# Side-chain swaps in a nanobody against a Bacteroidales FMN-binding domain protein

The target was an FMN-binding domain-containing protein from Bacteroidales.

Target sequence: MKIRNLLLTAAAVTTAAVAMTSGGSADDVMTRSADGTYVVNTTTLAPTVKGYAGATPLKIHIKNDRVVKIEALPNRESHNLFLRAEKGLFGKWTGKHVGEASKQKVDAVSGATYSSNAIKENVKRGLSYYRKHKK

Starting nanobody, numbered sequentially along the chain: QLQLVESGGGLVQAGGSMRLSCAASGTISSYAFGWHRQAPGKQRELVARIWGDIANYDDSVKGRFTISRDNTKNTVYLQMNSLKVEDTAVYYCAAKKNSRYESWYGPFDYWGQGTQVTVSS

The two are predicted to dock like this:
């Protein structure tokens, strides 16, 4: 209950500088496209979860309860270290049912431990949000 | 179509500083930018990128180089300090249409012609 209220407040703050005055029917954290794909933006779900230099927000695309794509949003991590973490980690969840992906233990990428751990927590919170809020 | 023109390159002694500029032909606020470099016989490599106020760097230049942008002048900068001979390369400015809802790790769509930076010992 309290976590949902904090997430809604944080989402409003995050998007107010860009386009919040128009008010859409879509959730600022999670949207559903015409083809049934949900996109979860983890920016406000893990604001205090830091890699080496800062947060590592993600977009997680989910269709038919399966993770179909994970995308990195802008971050302050080292480019080459974050790219290594991305290449080593995103495939661990992609293609899996959200139930399986939520339970999966994923090792940090060698040499990119902070980025890896921040990515893992963003995925965990994004999948949790999806499972609680999907129709 | 966004056009990009680099300037500010030249010859500098090791330990010195130099600032590169990338002038864009239009409004830059909805673009991500990157500086890349290519040394002779090497592959082009990303040096730094920026979207809004969020920047990241290759480890080889972190702490020495700073990417910045001035939206009122439609210009992106690369401040290079503590230059080393291995920083010698052609430096390219590149841009990609981007928003906070799109990945910025995809390929860049627009490229300048490059500016030579030569660091002498």
């Amino acid at each position: 209950m309290k976590i949902r209220n904090l997430l809604l407040t944080a989402a409003a703050v995050t998007t107010a500088a860009v386009a919040m005055t128009s008010g859409g029917s879509a959730d600022d954290v999670m949207t559903r496209s015409a083809d049934g794909t949900y996109v979860v933006n983890t920016t406000t779900l893990a604001p205090t979860v830091k890699g080496y230099a800062g947060a590592t927000p993600l977009k997680i695309h989910i269709k038919n309860d399966r993770v179909v794509k994970i995308e990195a949003l802008p971050n302050r991590e080292s480019h080459n270290l974050f790219l290594r973490a991305e290449k080593g980690l995103f495939g661990k969840w992609t293609g899996k049912h959200v139930g399986e992906a939520s339970k999966q233990k994923v090792d940090a990428v060698s040499g990119a431990t902070y980025s890896s751990n921040a990515i893992k927590e963003n995925v965990k919170r994004g999948l949790s949000y999806y499972r609680k809020h999907k129709k | 179509q966004l056009q990009l023109v680099e300037s500010g390159g030249g010859l500098v002694q090791a330990g010195g500083s130099m600032r590169l500029s990338c002038a864009a032909s239009g409004t830059i606020s909805s673009y991500a930018f990157g500086w890349h470099r290519q040394a002779p016989g090497k592959q082009r490599e990303l040096v730094a990128r920026i979207w809004g106020d969020i920047a990241n760097y290759d480890d080889s230049v972190k702490g020495r180089f700073t990417i910045s942008r001035d939206n009122t002048k439609n210009t992106v900068y690369l401040q290079m300090n503590s230059l080393k001979v291995e920083d010698t390369a052609v430096y390219y400015c590149a841009a990609k249409k981007n928003s906070r809802y799109e990945s910025w790790y995809g390929p860049f769509d627009y490229w300048g012609q490059g500016t030579q930076v030569t660091v002498s010992s």

Every structure and binding effect here was computed, not measured.

## N98→F + R100→K + Y105→F + G106→S

Together, these CDR3 swaps were predicted to strengthen binding. Losing the hydroxyl at 105 cost a hydrogen bond to target N75, but the ring kept target A72, H79 and F82 and reached L83 and E86 on the helix. The nanobody's new F98 settled against target P74, and its W104 gained a hydrogen bond to the target's N75 backbone. Broader nonpolar contact probably helped, though no swap was isolated. This mutant became the working design.

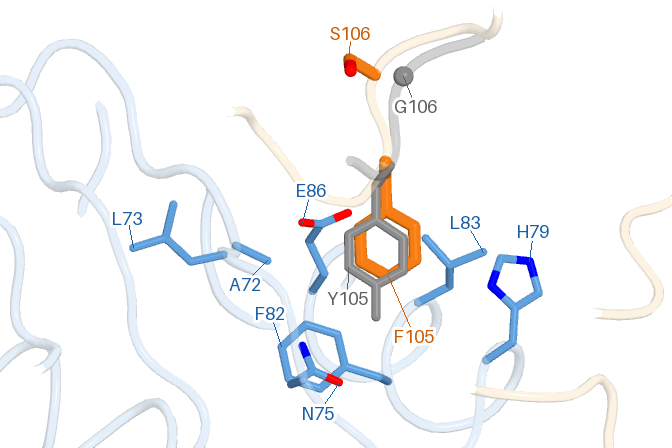
Y105→F + G106→S, old side chains gray and new orange, with target residues including N75, H79, F82 and L83 in blue. In every panel, a dashed line is a polar contact in that particular model; the text follows the consensus of the predictions, so the two can differ.

## R49→N + F98→Y + S103→M + W104→G

This mutant was predicted to weaken binding sharply and was dropped. It could not be placed reliably on the target. The nanobody's W104 had lain across target A72, L73 and P74, so removing that ring was a plausible cause, though the other swaps may have contributed.

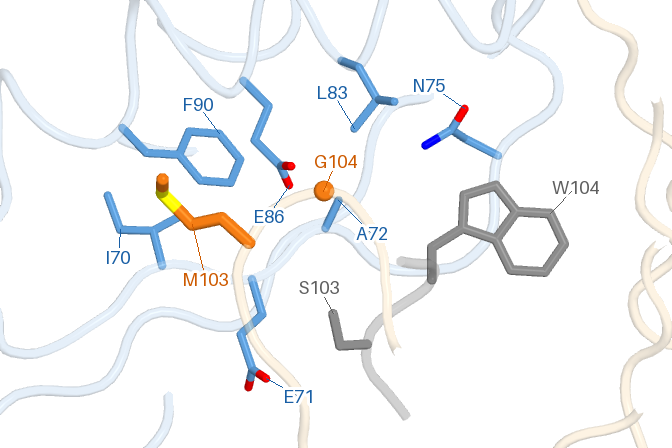
W104→G + S103→M, laid onto the earlier pose, with target residues including E71, A72 and N75.

## I54→W

Tryptophan at this CDR2 position was predicted to diminish binding greatly. Isoleucine had fitted against the target loop at P74, N75 and R76, whereas the mutant gave no trustworthy complex. Perhaps the indole was too bulky. I54 stayed.

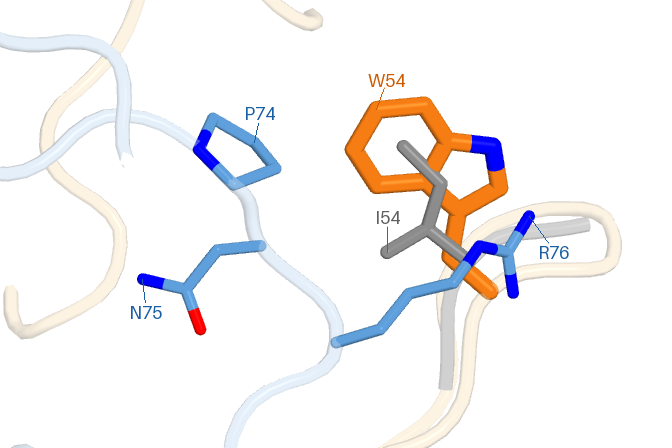
I54→W beside target P74, N75 and R76.

## E102→D + D109→S

These CDR3 swaps were predicted to boost binding and joined the working design. Either acid at 102 only grazed target A72, L73 and P74, and position 109 made no lasting contact before or after. The nanobody's N56 gained packing against target H79, but the swapped residues' own contacts did not explain the result.

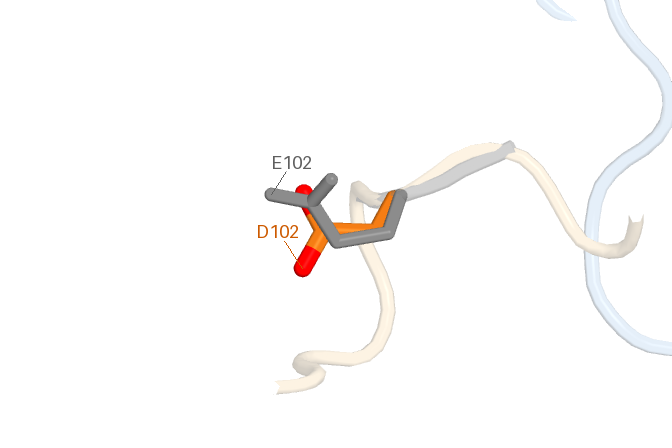
E102→D, with no target residue close enough to draw.

## D53→Q + I54→W + Y101→I + F105→S

This combination was predicted to weaken binding severely, and it was discarded. No dependable pose emerged. In the working design, D53 had formed a salt bridge with target R76, Y101 a backbone hydrogen bond with target K59, and F105 a broad contact with the helix. Losing the charge and rings may have hurt, but I54→W had already been damaging alone.

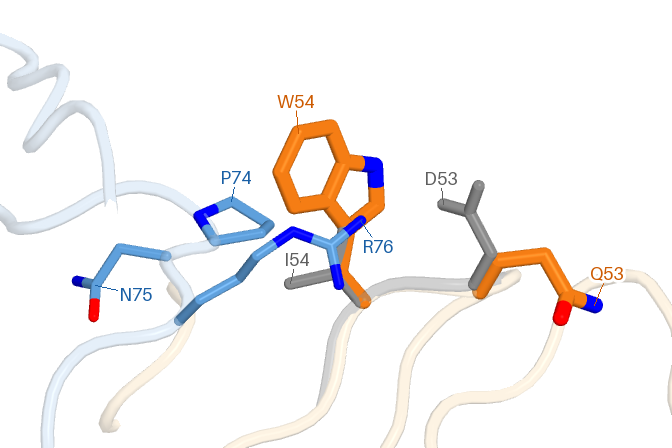
I54→W + D53→Q, laid onto the earlier pose, with target P74, N75 and R76.

## A32→L + A55→T + N56→Q + F108→Y

Binding was predicted to strengthen with this mutant, which became the working design. N56 had rested against target R76 and H79 and hydrogen-bonded to the E77 backbone. Glutamine, one carbon longer, gave up that packing but bonded to the backbones of both N75 and E77. The other new residues made no persistent contact, so that reach was a plausible but unproven explanation. Meanwhile, nanobody D53 lost its backbone bond to target R76, and I54 withdrew from target P74 and N75.

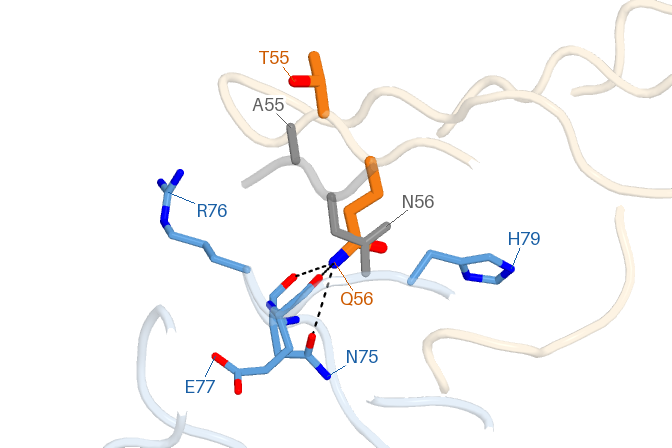
N56→Q + A55→T with target N75, R76, E77 and H79.

## S103→R

Arginine here was predicted to diminish binding markedly, so serine stayed. Both residues sat against target E71, and arginine added a salt bridge to it. The contacts did not explain the loss, though accommodating a long side chain may have cost more than the charge pair returned.

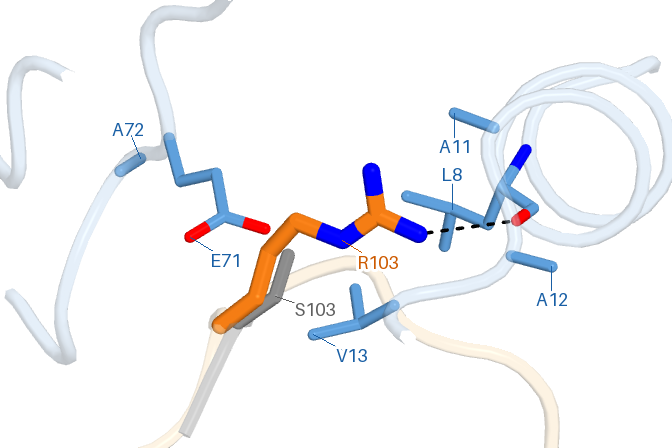
S103→R, the old binder laid onto the new pose, with target residues including A12, E71 and A72.

## F98→W

Enlarging this ring was predicted to weaken binding substantially. Phenylalanine had leaned on target P74, a common pairing of aromatic ring and proline, but tryptophan left the complex unresolved. The space may have suited only the smaller ring, which was retained.

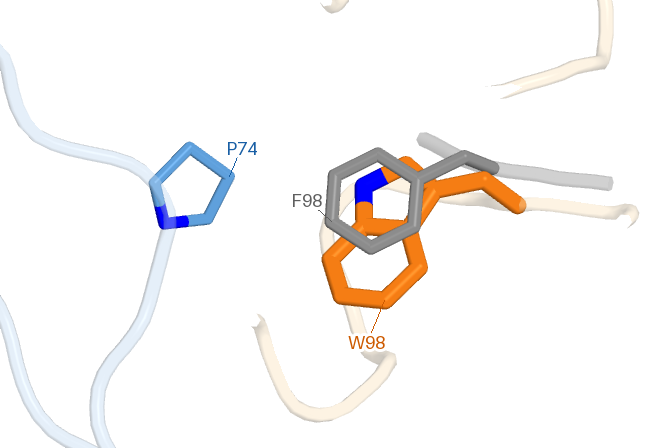
F98→W beside target P74.

## Y57→L

This CDR2 swap was predicted to diminish binding steeply and was not kept. Tyrosine had merely brushed target H79 and N80, and leucine brushed only H79. Nearby, nanobody D59 lost its backbone hydrogen bond to target N80, suggesting that the tyrosine helped position its neighbours.

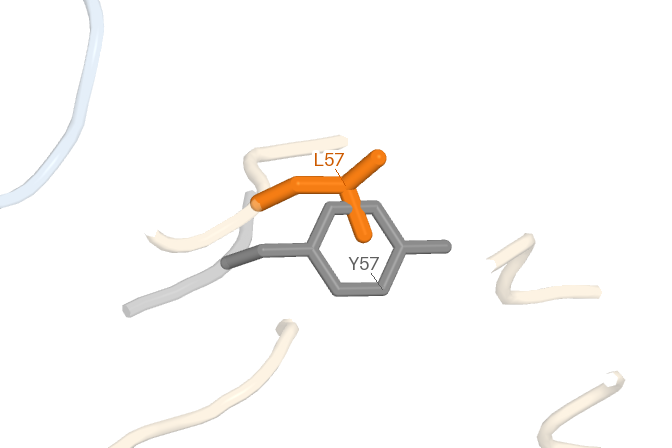
Y57→L, with no target residue near enough to show.

## D102→R

Reversing this charge was predicted to weaken binding greatly, and D102 remained. Aspartate had only skimmed target A72, L73 and P74, yet the mutant had no reliable placement. Repulsion from target K59 was one possibility, but the contacts did not establish it.

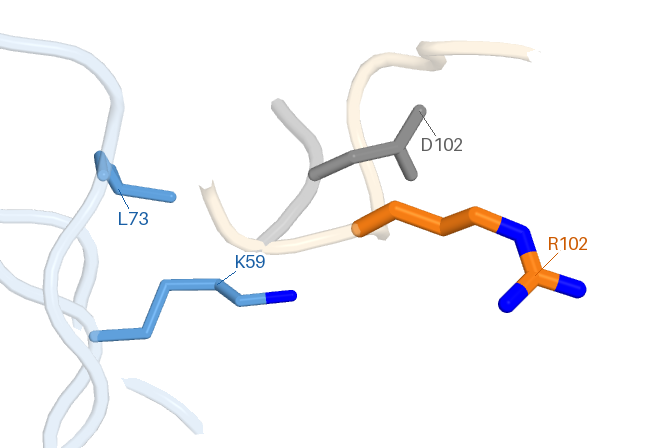
D102→R, laid onto the earlier pose, with target K59 and L73.

## R49→L

Leucine at this CDR2 position was predicted to boost binding. Arginine had hydrogen-bonded to target H79, which leucine hardly reached. However, nanobody Q56 gained a hydrogen bond and packing with that histidine, and F105 also gained packing there. Removing the long, charged side chain apparently let others close in. The working design took on L49.

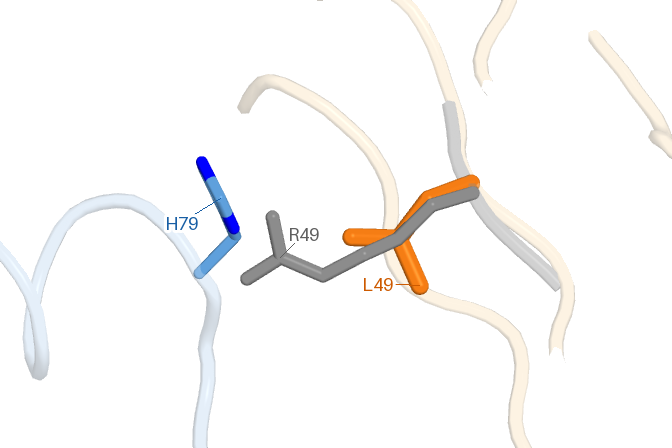
R49→L beside target H79.

## I54→S

Shrinking this residue was predicted to diminish binding heavily, so isoleucine stayed. Its contact with target R76 vanished and the nanobody shifted. Nanobody D53 lost its salt bridge to R76, while Q56 lost its bond to the target's E77 backbone and its packing against H79. Isoleucine seemed to brace this stretch of CDR2.

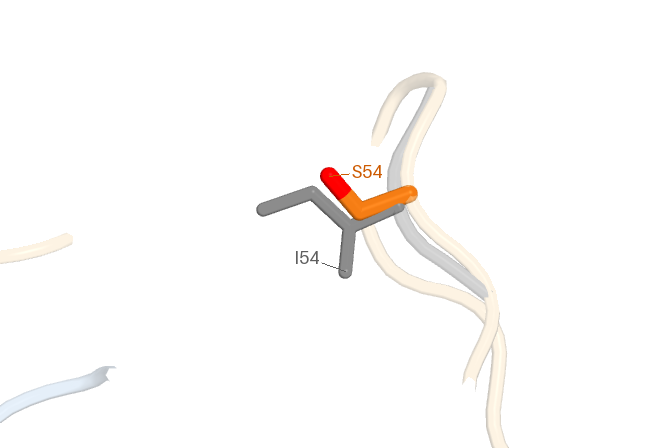
I54→S, the old binder laid onto the new pose, with no target residue close enough to draw.

## W104→L

This mutant was predicted to weaken binding sharply and was set aside. Leucine preserved the backbone-to-backbone hydrogen bond with target A72 but lost the packing across A72, L73 and P74. In CDR2, D58 lost its bond to target N80, while D53, Q56 and Y57 gained hydrogen bonds. Those apparently could not replace the indole's broad surface.

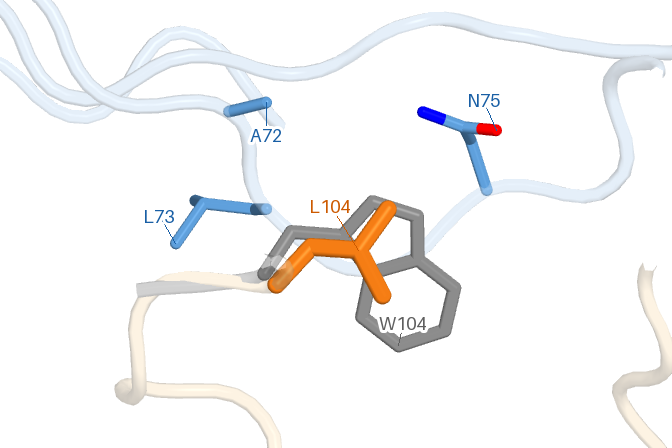
W104→L, the old binder laid onto the new pose, with target A72, L73 and N75.

## I54→W + K100→L + Y101→W + S103→R

Binding was predicted to diminish drastically with these swaps, and none was kept. I54, Y101 and S103 had met target R76, K59 and E71 respectively, with K100 at the fringe, but no credible complex remained. I54→W and S103→R had each been harmful alone, so little could be learned about the other two.

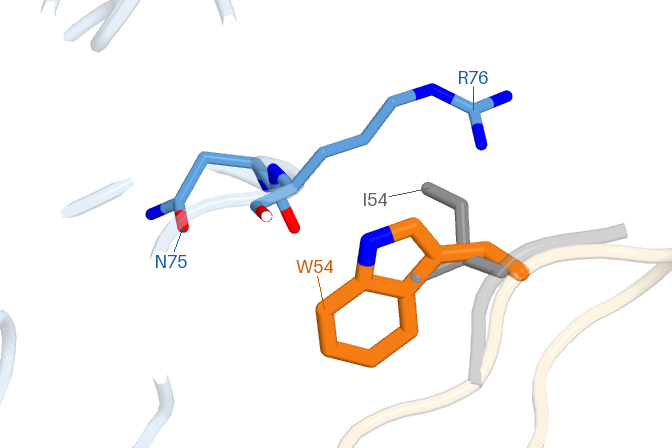
I54→W, laid onto the earlier pose, with target N75 and R76.

## I54→V + D102→L

This pair was predicted to weaken binding by a wide margin, leaving the working design unchanged. Valine still met target R76, and leucine now pressed against target P74, but nanobody D59 lost its backbone bond and packing with target N80. Losing the acid at 102 may have mattered, as with D102→R, although valine could have shared the blame.

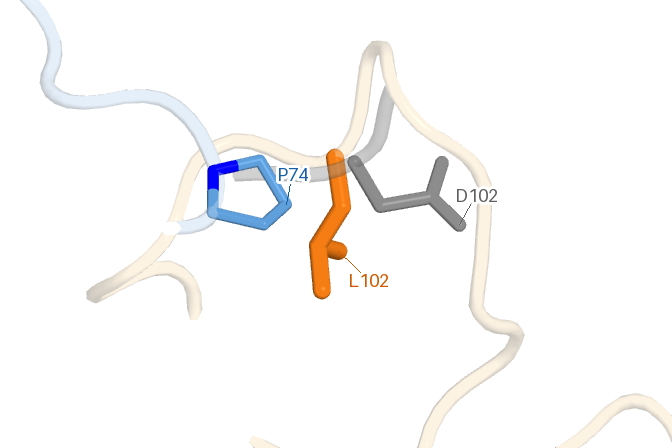
D102→L beside target P74.

## Q56→N + K96→Q + K100→R + Y108→W

These swaps were predicted to diminish binding greatly and were left behind. The mutant's pose was uncertain. Of the original residues, only Q56 had engaged the target closely, at H79 and the N75 and E77 backbones. Shortening it was a reasonable suspect, but earlier designs had tolerated asparagine, so the CDR3 swaps may also have counted.

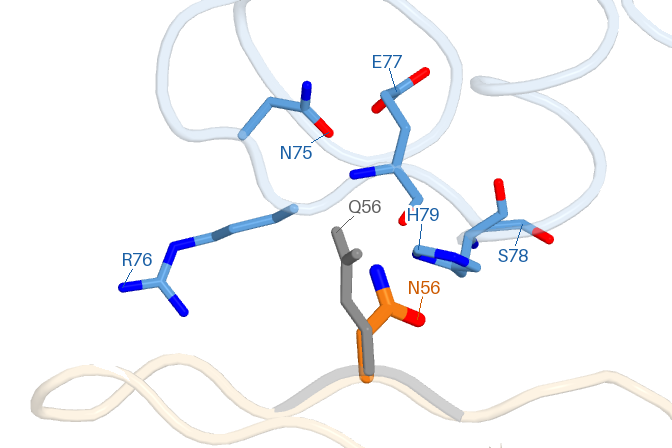
Q56→N, laid onto the earlier pose, with target N75 through H79.

## W51→Y + F105→I

Replacing these aromatics was predicted to weaken binding severely, so both stayed. W51 had covered target P74, and F105 had spanned target A72 and the helix. The mutant found no convincing pose, perhaps because smaller side chains filled those surfaces poorly. The two effects could not be separated.

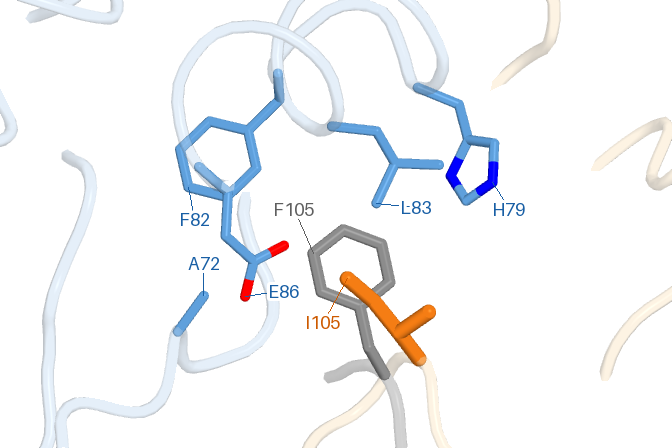
F105→I with target A72, H79, F82, L83 and E86.

## What the predictions favored

The best design was the working design after R49→L, and it was predicted to strengthen binding greatly over the start, with a confidently modelled interface. It carried A32→L + R49→L + A55→T + N56→Q + N98→F + R100→K + E102→D + Y105→F + G106→S + F108→Y + D109→S.

Final sequence: QLQLVESGGGLVQAGGSMRLSCAASGTISSYLFGWHRQAPGKQRELVALIWGDITQYDDSVKGRFTISRDNTKNTVYLQMNSLKVEDTAVYYCAAKKFSKYDSWFSPYSYWGQGTQVTVSS

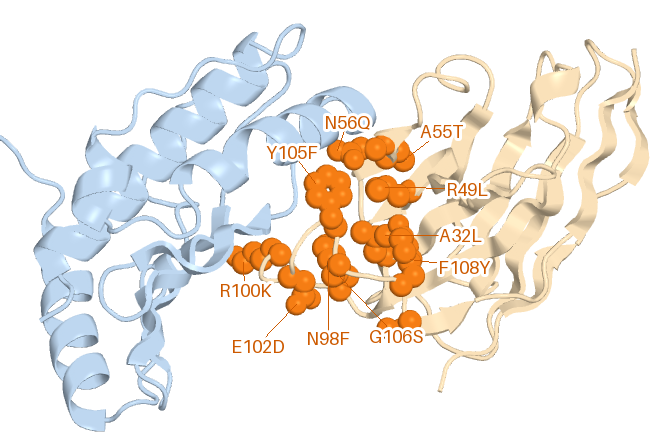
The final complex, target pale blue and nanobody pale orange, with side chains that differ from the start as orange spheres.

The predictions favored aromatic cover of the target's strand, loop and helix: nanobody W104 across target A72 to P74, W51 and F98 against target P74, and F105 against target H79, F82, L83 and E86. In CDR2, they favored a medium-sized hydrophobic I54 and an acidic D53 at target R76, and Q56 bonding to the target's loop backbone and H79. Nanobody D58 and D59 held target N80.

Around that core, the preferred nanobody residues were leucine at 49, tyrosine at 57, a short acid at 102 and a small serine at 103. The swaps to avoid were tryptophan or serine at 54, tryptophan at 98, leucine at 57, arginine at 102 or 103, and loss of the ring at 104. An added salt bridge or hydrogen bond did not by itself ensure stronger predicted binding.